Client: The target is the penicillinase repressor from Planctomycetia: MSQQPELQITDAEWEVMLSVWEAKDQTAGEIIARVEPIRERSHRTVRTLLARLVEKGAVAVRVDGSRHLYSAAISRDECVRLAARSFTEQFFAGNLQSLLMHFVENETLSEKEVKELRQRLDERLTKKSQPKADQRTSRSSSTRRKKS

The starting binder is: SIEELQREYMELGERLYEAFSRVVERRGGSPEMERELREFKRFLERLSKRPPSADGLWSLLRAMERLIFKFIDYLQ

Structure prediction before any mutation:
């Protein structure tokens, strides 16, 4: 796969990717050593971020004896290209650009319009996790998985 | 290409800066919003003096997000 159409990387994950791009076939310890002094993130936090990046397809892992070796599965250029596409789709596909232009011209936004823009921004900032494919079709009420 | 994308997003950032600055000038003062605009303009100037790069474009996207968020807060 040369491209991931909906790869959404958080700021914390980007910090880890900066270390992953430094070399191929790094151990988790090598990656942690680069991140920890700069960001004061614990070993556990960085391992969690690494696992998320593997799940998202941004990092590949292979086994070499008793060690796991991590390499970037997406280039830095490809990663930022996808981020730019996501930014444009969220902020400027339709409503946001129109609202900004209307806003500049009239110096007013309704309370509803401000709330709507805020919701779009909050969704982008808090929901950069992977999309759940069949969430709506299941509609199960007997058991519900919740983030705690 | 990253160079083309960075050029496009630099232009977008400049449009946002000019539009938001115009509103802040008309509506009047928030020292915080004025500082955010000033810092964003300095960021664009620094970015324009370097070769295009993925890291530069990432930083630009984050700076624009921050500016938009701060501006929406200023309006409320």

Consultant: Every structure and outcome here is a computed prediction, with no binding measurements behind it.

Client: In the binder's first helix, L5 packs against the target's R81. I claim L5W makes a better binder. Agree or disagree?

Consultant: Disagree; predicted binding is about equal. W5 leaves R81 for the target's A84 and R85. Elsewhere, binder R62 and F69 gain packing on target D11 and F91, while binder E65 loses its salt bridge to target R124. The large ring seems to fit by trading contacts, with no net gain.

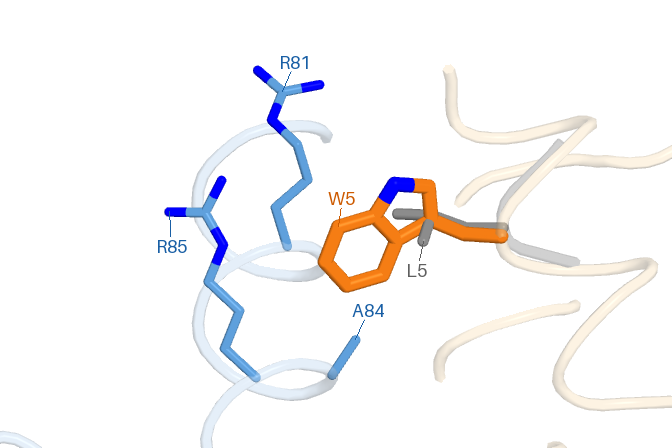
L5W beside target R81, A84 and R85, with the old side chain gray, the new one orange and target residues blue. Each close-up shows one of several predicted models, with close polar atoms joined by dashes; the description keeps to bonds found in a majority of the models.

Client: W58, in the binder's third helix, packs on target I9, W14 and A83, while Q76, at the binder's tip, only grazes target V114 and R118. Does W58I/Q76M enhance binding?

Consultant: No, it sharply reduces predicted binding, and the binder has no reliable placement. I suspect isoleucine cannot cover the nonpolar patch that tryptophan's broad ring does, but the two mutations come together, so neither can take the blame alone.

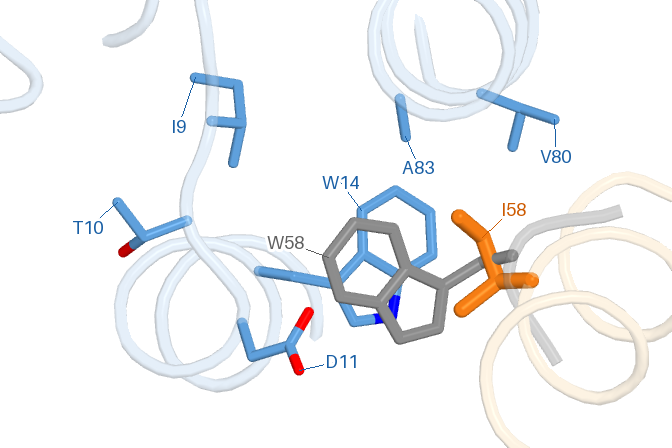
W58I with target I9, T10, D11, W14, V80 and A83.

Client: Binder I68, also in the third helix, rests on target L121. Any binding penalty from I68T?

Consultant: Yes, a predicted penalty, with the pose left uncertain. Threonine branches like isoleucine but is smaller and carries a hydroxyl, which probably makes it a poor partner for a greasy leucine.

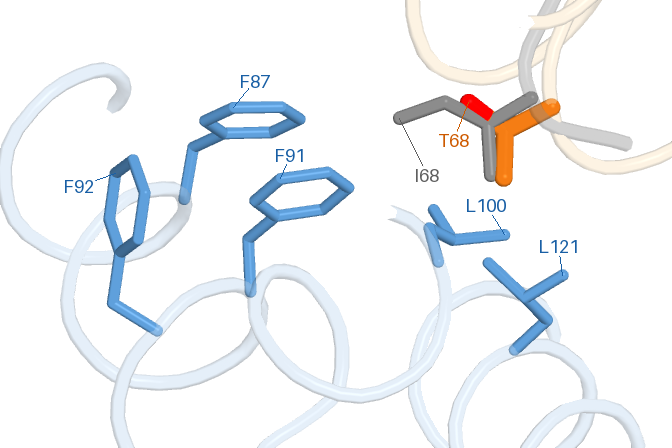
I68T with target F87, F91, F92, L100 and L121.

Client: One turn earlier, binder E65 packs on target F91 and forms a salt bridge with R124. I claim E65M improves on the incumbent, the best design so far. Agree?

Consultant: Disagree; it is predicted to bind worse, and no dependable pose emerges. Methionine could in principle pack against an aromatic ring, but it cannot pair with arginine. Glutamate may suit this spot by offering both a short carbon stem and a charge.

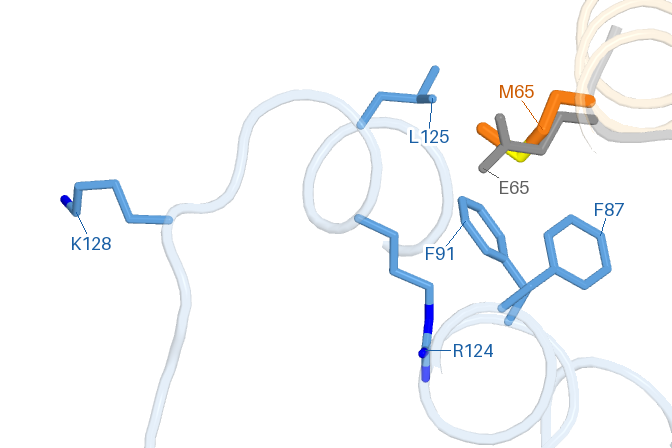
E65M with target F87, F91, R124, L125 and K128.

Client: At the start of the binder's third helix, A54 sits against target R76, D77 and V80. Binder R62 makes a salt bridge with target D11 and lies near the like-charged K128. Does A54L/R62A enhance binding?

Consultant: No, predicted binding falls a long way, and the docking becomes unclear. Leucine may crowd a tight spot, and alanine at 62 cannot pair with D11. Either or both could be responsible.

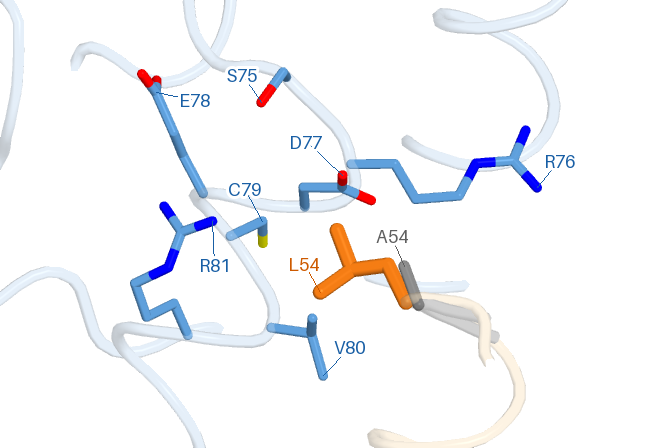
A54L, laid onto the earlier design's pose, with target R76, D77, V80 and their neighbors.

Client: Near the start of the binder's first helix, I2 packs on target D77. Any penalty from I2H?

Consultant: Yes, the model predicts one, and it cannot place the binder with confidence. Although the partner is an acid, the contact is one of packing, and a flat, polar histidine may fit it less well than isoleucine.

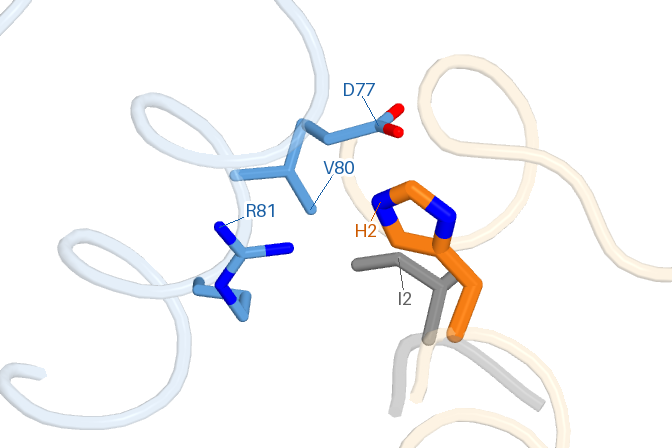
I2H with target D77, V80 and R81.

Client: Back to binder A54, against target R76, D77 and V80. My claim is that A54R beats the incumbent. Agree or disagree?

Consultant: Disagree; it is predicted to bind far worse, with no trustworthy pose. Arginine might seem a match for D77, but it also brings a positive charge beside R76 and much more bulk. Since the design containing leucine here also suffers, lack of room is a plausible common cause.

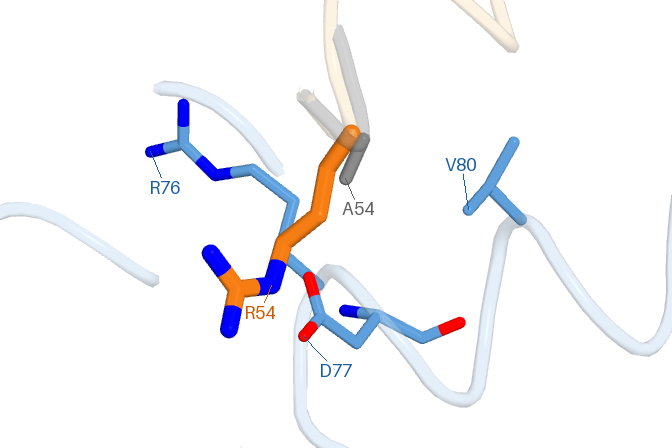
A54R, laid onto the earlier design's pose, with target R76, D77 and V80.

Client: Take binder I2 again, packed on target D77. Does I2E enhance binding?

Consultant: No, it reduces predicted binding and leaves the placement in doubt. Glutamate could be repelled by D77, but histidine loses ground too without a negative charge. The simpler inference is that this position prefers nonpolar packing.

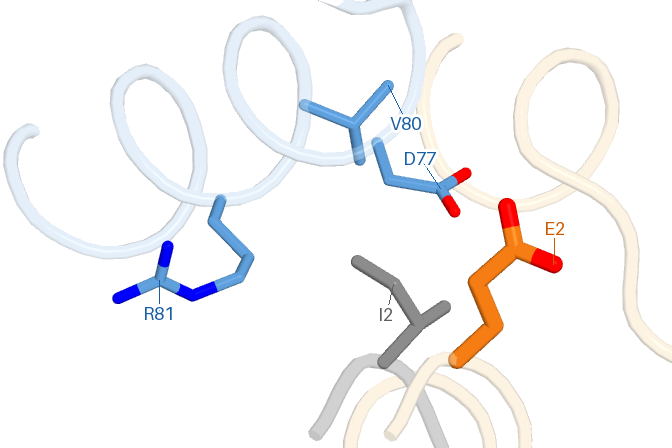
I2E with target D77, V80 and R81.

Client: V23, in the binder's first helix, has no consistent contact with the target. D55, in the third, forms a salt bridge with target R76. Any penalty from V23I/D55L?

Consultant: Yes, a large predicted penalty, and no settled binding mode. Leucine cannot offset the charge of R76, so the lost salt bridge is my first suspect. An effect from the extra bulk at 23 cannot be excluded.

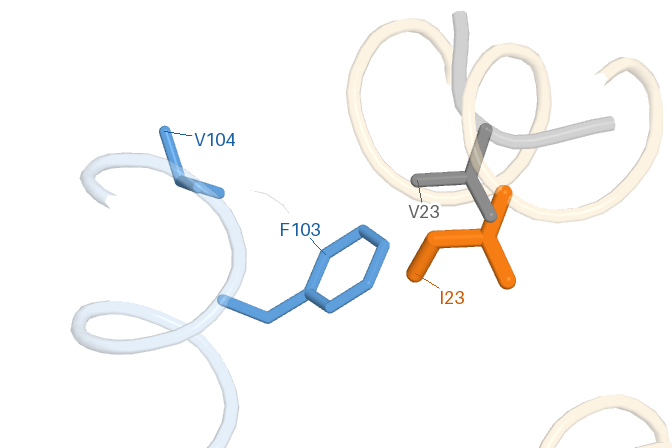
V23I with target F103 and V104.

Client: Suppose binder A54, next to target R76, D77 and V80, becomes glycine. I claim A54G is the better binder. Agree?

Consultant: Disagree; predicted binding is worse, though the drop is smaller than with arginine. The pose is again uncertain. Glycine removes the methyl group that packs on the target and tends to loosen helices. With both larger and smaller residues faring worse, alanine looks well sized for this spot.

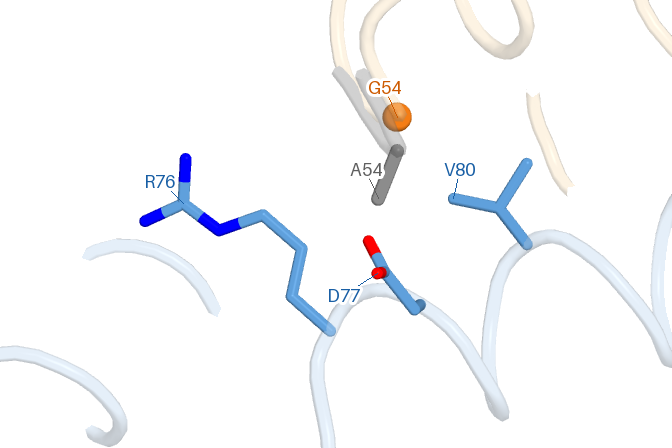
A54G with target R76, D77 and V80.

Client: Return to binder L5, which lies against target R81. Does L5M enhance binding?

Consultant: Yes, it enhances predicted binding, and this design becomes the incumbent. M5 still packs on R81, so the contacts alone don't explain the gain. A flexible, unbranched methionine may lie along the arginine's carbon chain more comfortably than leucine, whereas tryptophan moves to other partners.

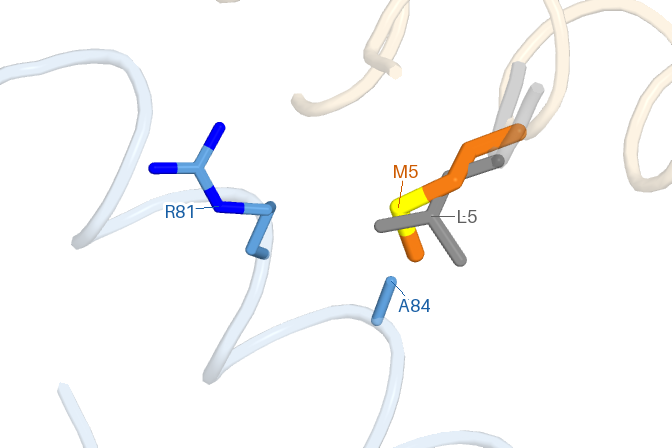
L5M with target R81 and A84.

Client: With M5 in place, consider R26, late in the binder's first helix. It packs on target E107 and forms a salt bridge with it. Any penalty from R26Y?

Consultant: Yes, a predicted penalty. Y26 keeps no lasting contact with the target. Binder R62 also ceases to sit close to the like-charged target K128, but any relief there is evidently not enough. The likely cost is the charge pair, which a neutral tyrosine cannot replace.

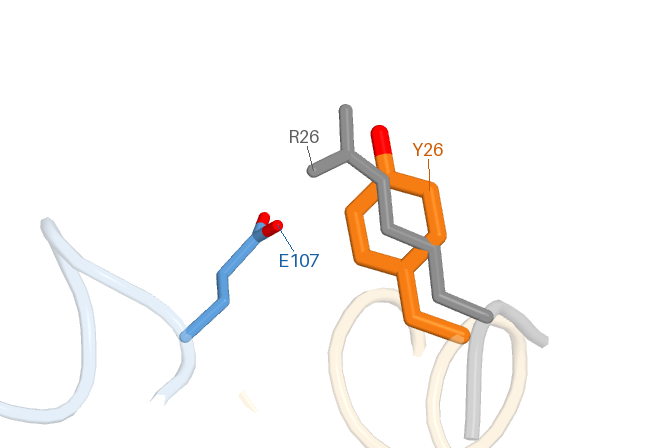
R26Y with target E107.

Client: In the incumbent, binder W58 packs on target I9, T10, W14 and A83. I claim W58M binds better. Agree or disagree?

Consultant: Disagree; it is predicted to bind far worse, with no convincing pose. This time the mutation at 58 stands alone. Methionine and isoleucine are both hydrophobic, yet both designs fall sharply, which suggests that the patch needs the size and flat shape of tryptophan.

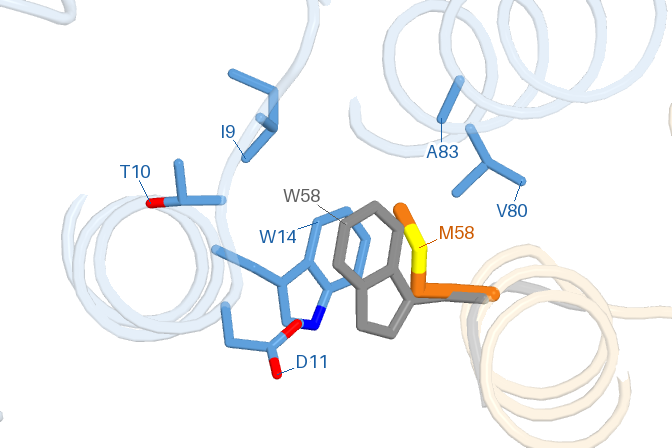
W58M with target I9, T10, D11, W14, V80 and A83.

Client: Binder D55 pairs with target R76, and binder F71, toward the far end of the third helix, packs on target F103. Does D55A/F71L enhance binding?

Consultant: No, it greatly reduces predicted binding, and the arrangement of the complex is unresolved. Both designs that remove D55 drop steeply, which points to its salt bridge. Each carries a second mutation, though, so the smaller side chain at 71 could contribute here.

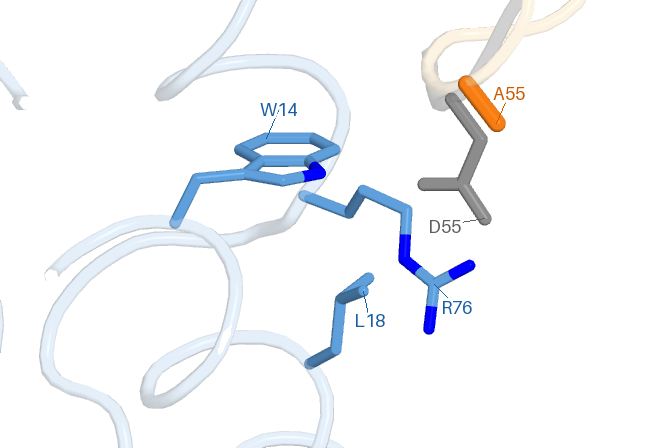
D55A with target W14, L18 and R76.

Client: Midway along the binder's first helix, R15 only brushes target M101. Any penalty from R15I?

Consultant: None; it's a large predicted bonus, and this design is the new incumbent. The pose shifts, and I15 packs on target R120 and L121. Binder E11 gains packing and a salt bridge with target R124, and binder L12 reaches target L125. In the third helix, F69 and I72 lose target L125 and L117, and R62 is no longer near the like-charged K128.

Isoleucine probably suits a surface made of leucine and the carbon stem of arginine, where another positive charge would be unwelcome. The benefit may come from the whole rearrangement as much as from that one side chain.

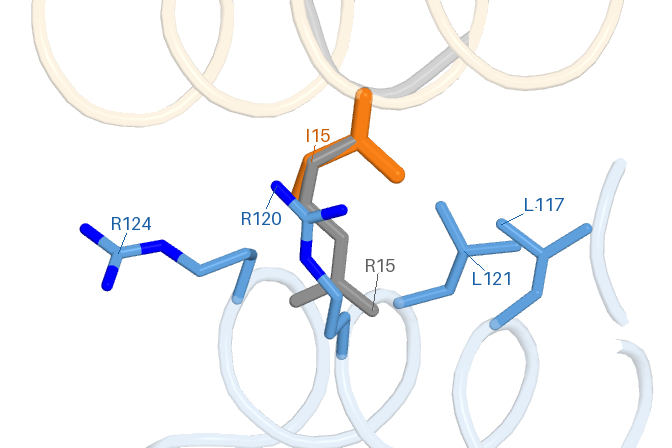
R15I, with the old binder laid onto the new pose, beside target L117, R120, L121 and R124.

Client: In this incumbent, with M5 and I15, binder L75 at the end of the third helix packs on target H102. I claim L75Y is better still. Agree?

Consultant: Disagree; the prediction is about equal, so the incumbent stays. Y75 packs on target F103 and makes a backbone hydrogen bond with H102. Binder L16 and F20 pick up target L96, and binder Q76 picks up L99. However, binder F20, I68 and F71 lose target F103, F87 and L99, respectively. The gains and losses appear to cancel.

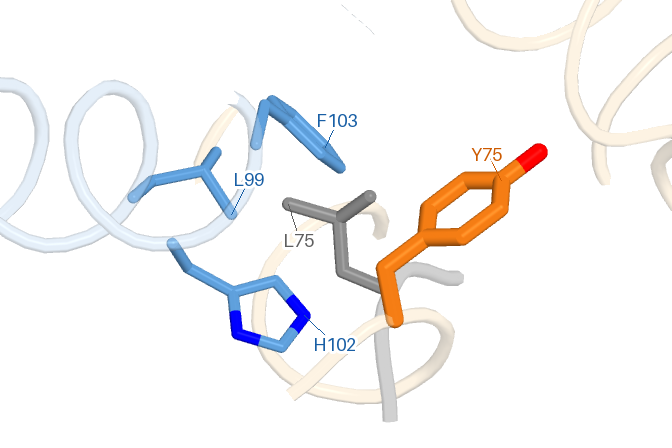
L75Y with target L99, H102 and F103.

Client: Binder F71 now packs on target L99 and F103, and binder I72 on L99. Does F71L/I72L enhance binding?

Consultant: Yes, it enhances predicted binding, and both mutations are kept. L71 retains L99 and F103, while L72 touches S98 as well as L99. Binder E8, L16 and L75 also gain packing on target K128, F91 and F103, respectively.

Leucines favor helices and may nest more closely against this hydrophobic surface, but neither mutation can be credited separately. F71L also appears in the much poorer D55A/F71L design, which casts more suspicion on D55A, although that comparison predates the shift in pose.

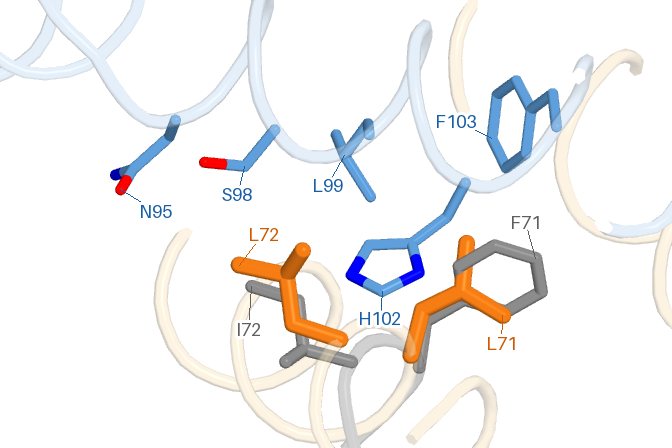
I72L and F71L with target N95, S98, L99, H102 and F103.

Client: Which design is best overall?

Consultant: The one carrying L5M/R15I/F71L/I72L. It has a confidently modelled interface and is predicted to bind far better than the start. Its sequence is: SIEEMQREYMELGEILYEAFSRVVERRGGSPEMERELREFKRFLERLSKRPPSADGLWSLLRAMERLIFKLLDYLQ

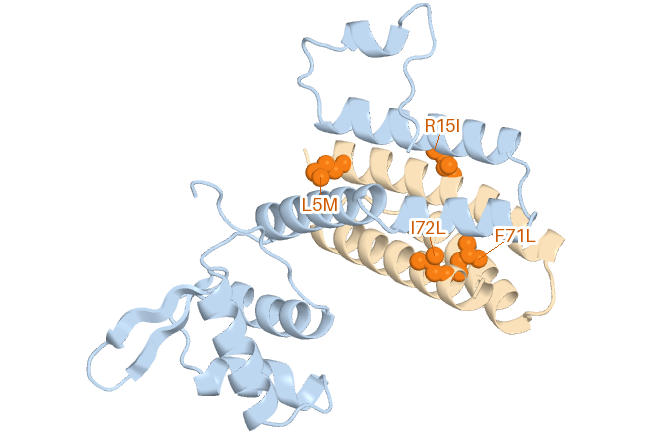
The final complex, with the target pale blue, the binder pale orange and side chains that differ from the start as orange spheres.

Client: What does this target want from a binder?

Consultant: The predictions favor a hydrophobic face across the binder's first and third helices, edged with complementary charges. In the third helix, they favor a broad tryptophan at 58 against target I9, T10, W14 and A83, and a small alanine at 54 against R76 and V80. Binder L61, M64 and I68 cover target F87, and leucines at 71, 72 and 75 meet the surface around L99 and F103.

In the first helix, they favor isoleucine at 2, methionine at 5 against target R81, and isoleucine at 15 against R120 and L121. Binder Y9 hydrogen bonds to target T88 and the backbone of A84, though no mutation tests it.

Around the edge, binder D55, R62, E11, E18 and R26 pair with target R76, D11, R124, R120 and E113, respectively. The support for D55 and R62 comes only from double mutations, and R26 is tested only before the shift, when its partner is E107.

The predictions argue against shrinking W58, making A54 larger or smaller, putting polar residues at 2 or 68, and giving up the charges at 26, 65 and probably 55. Larger aromatic rings at 5 or 75 reshuffle contacts without any predicted gain.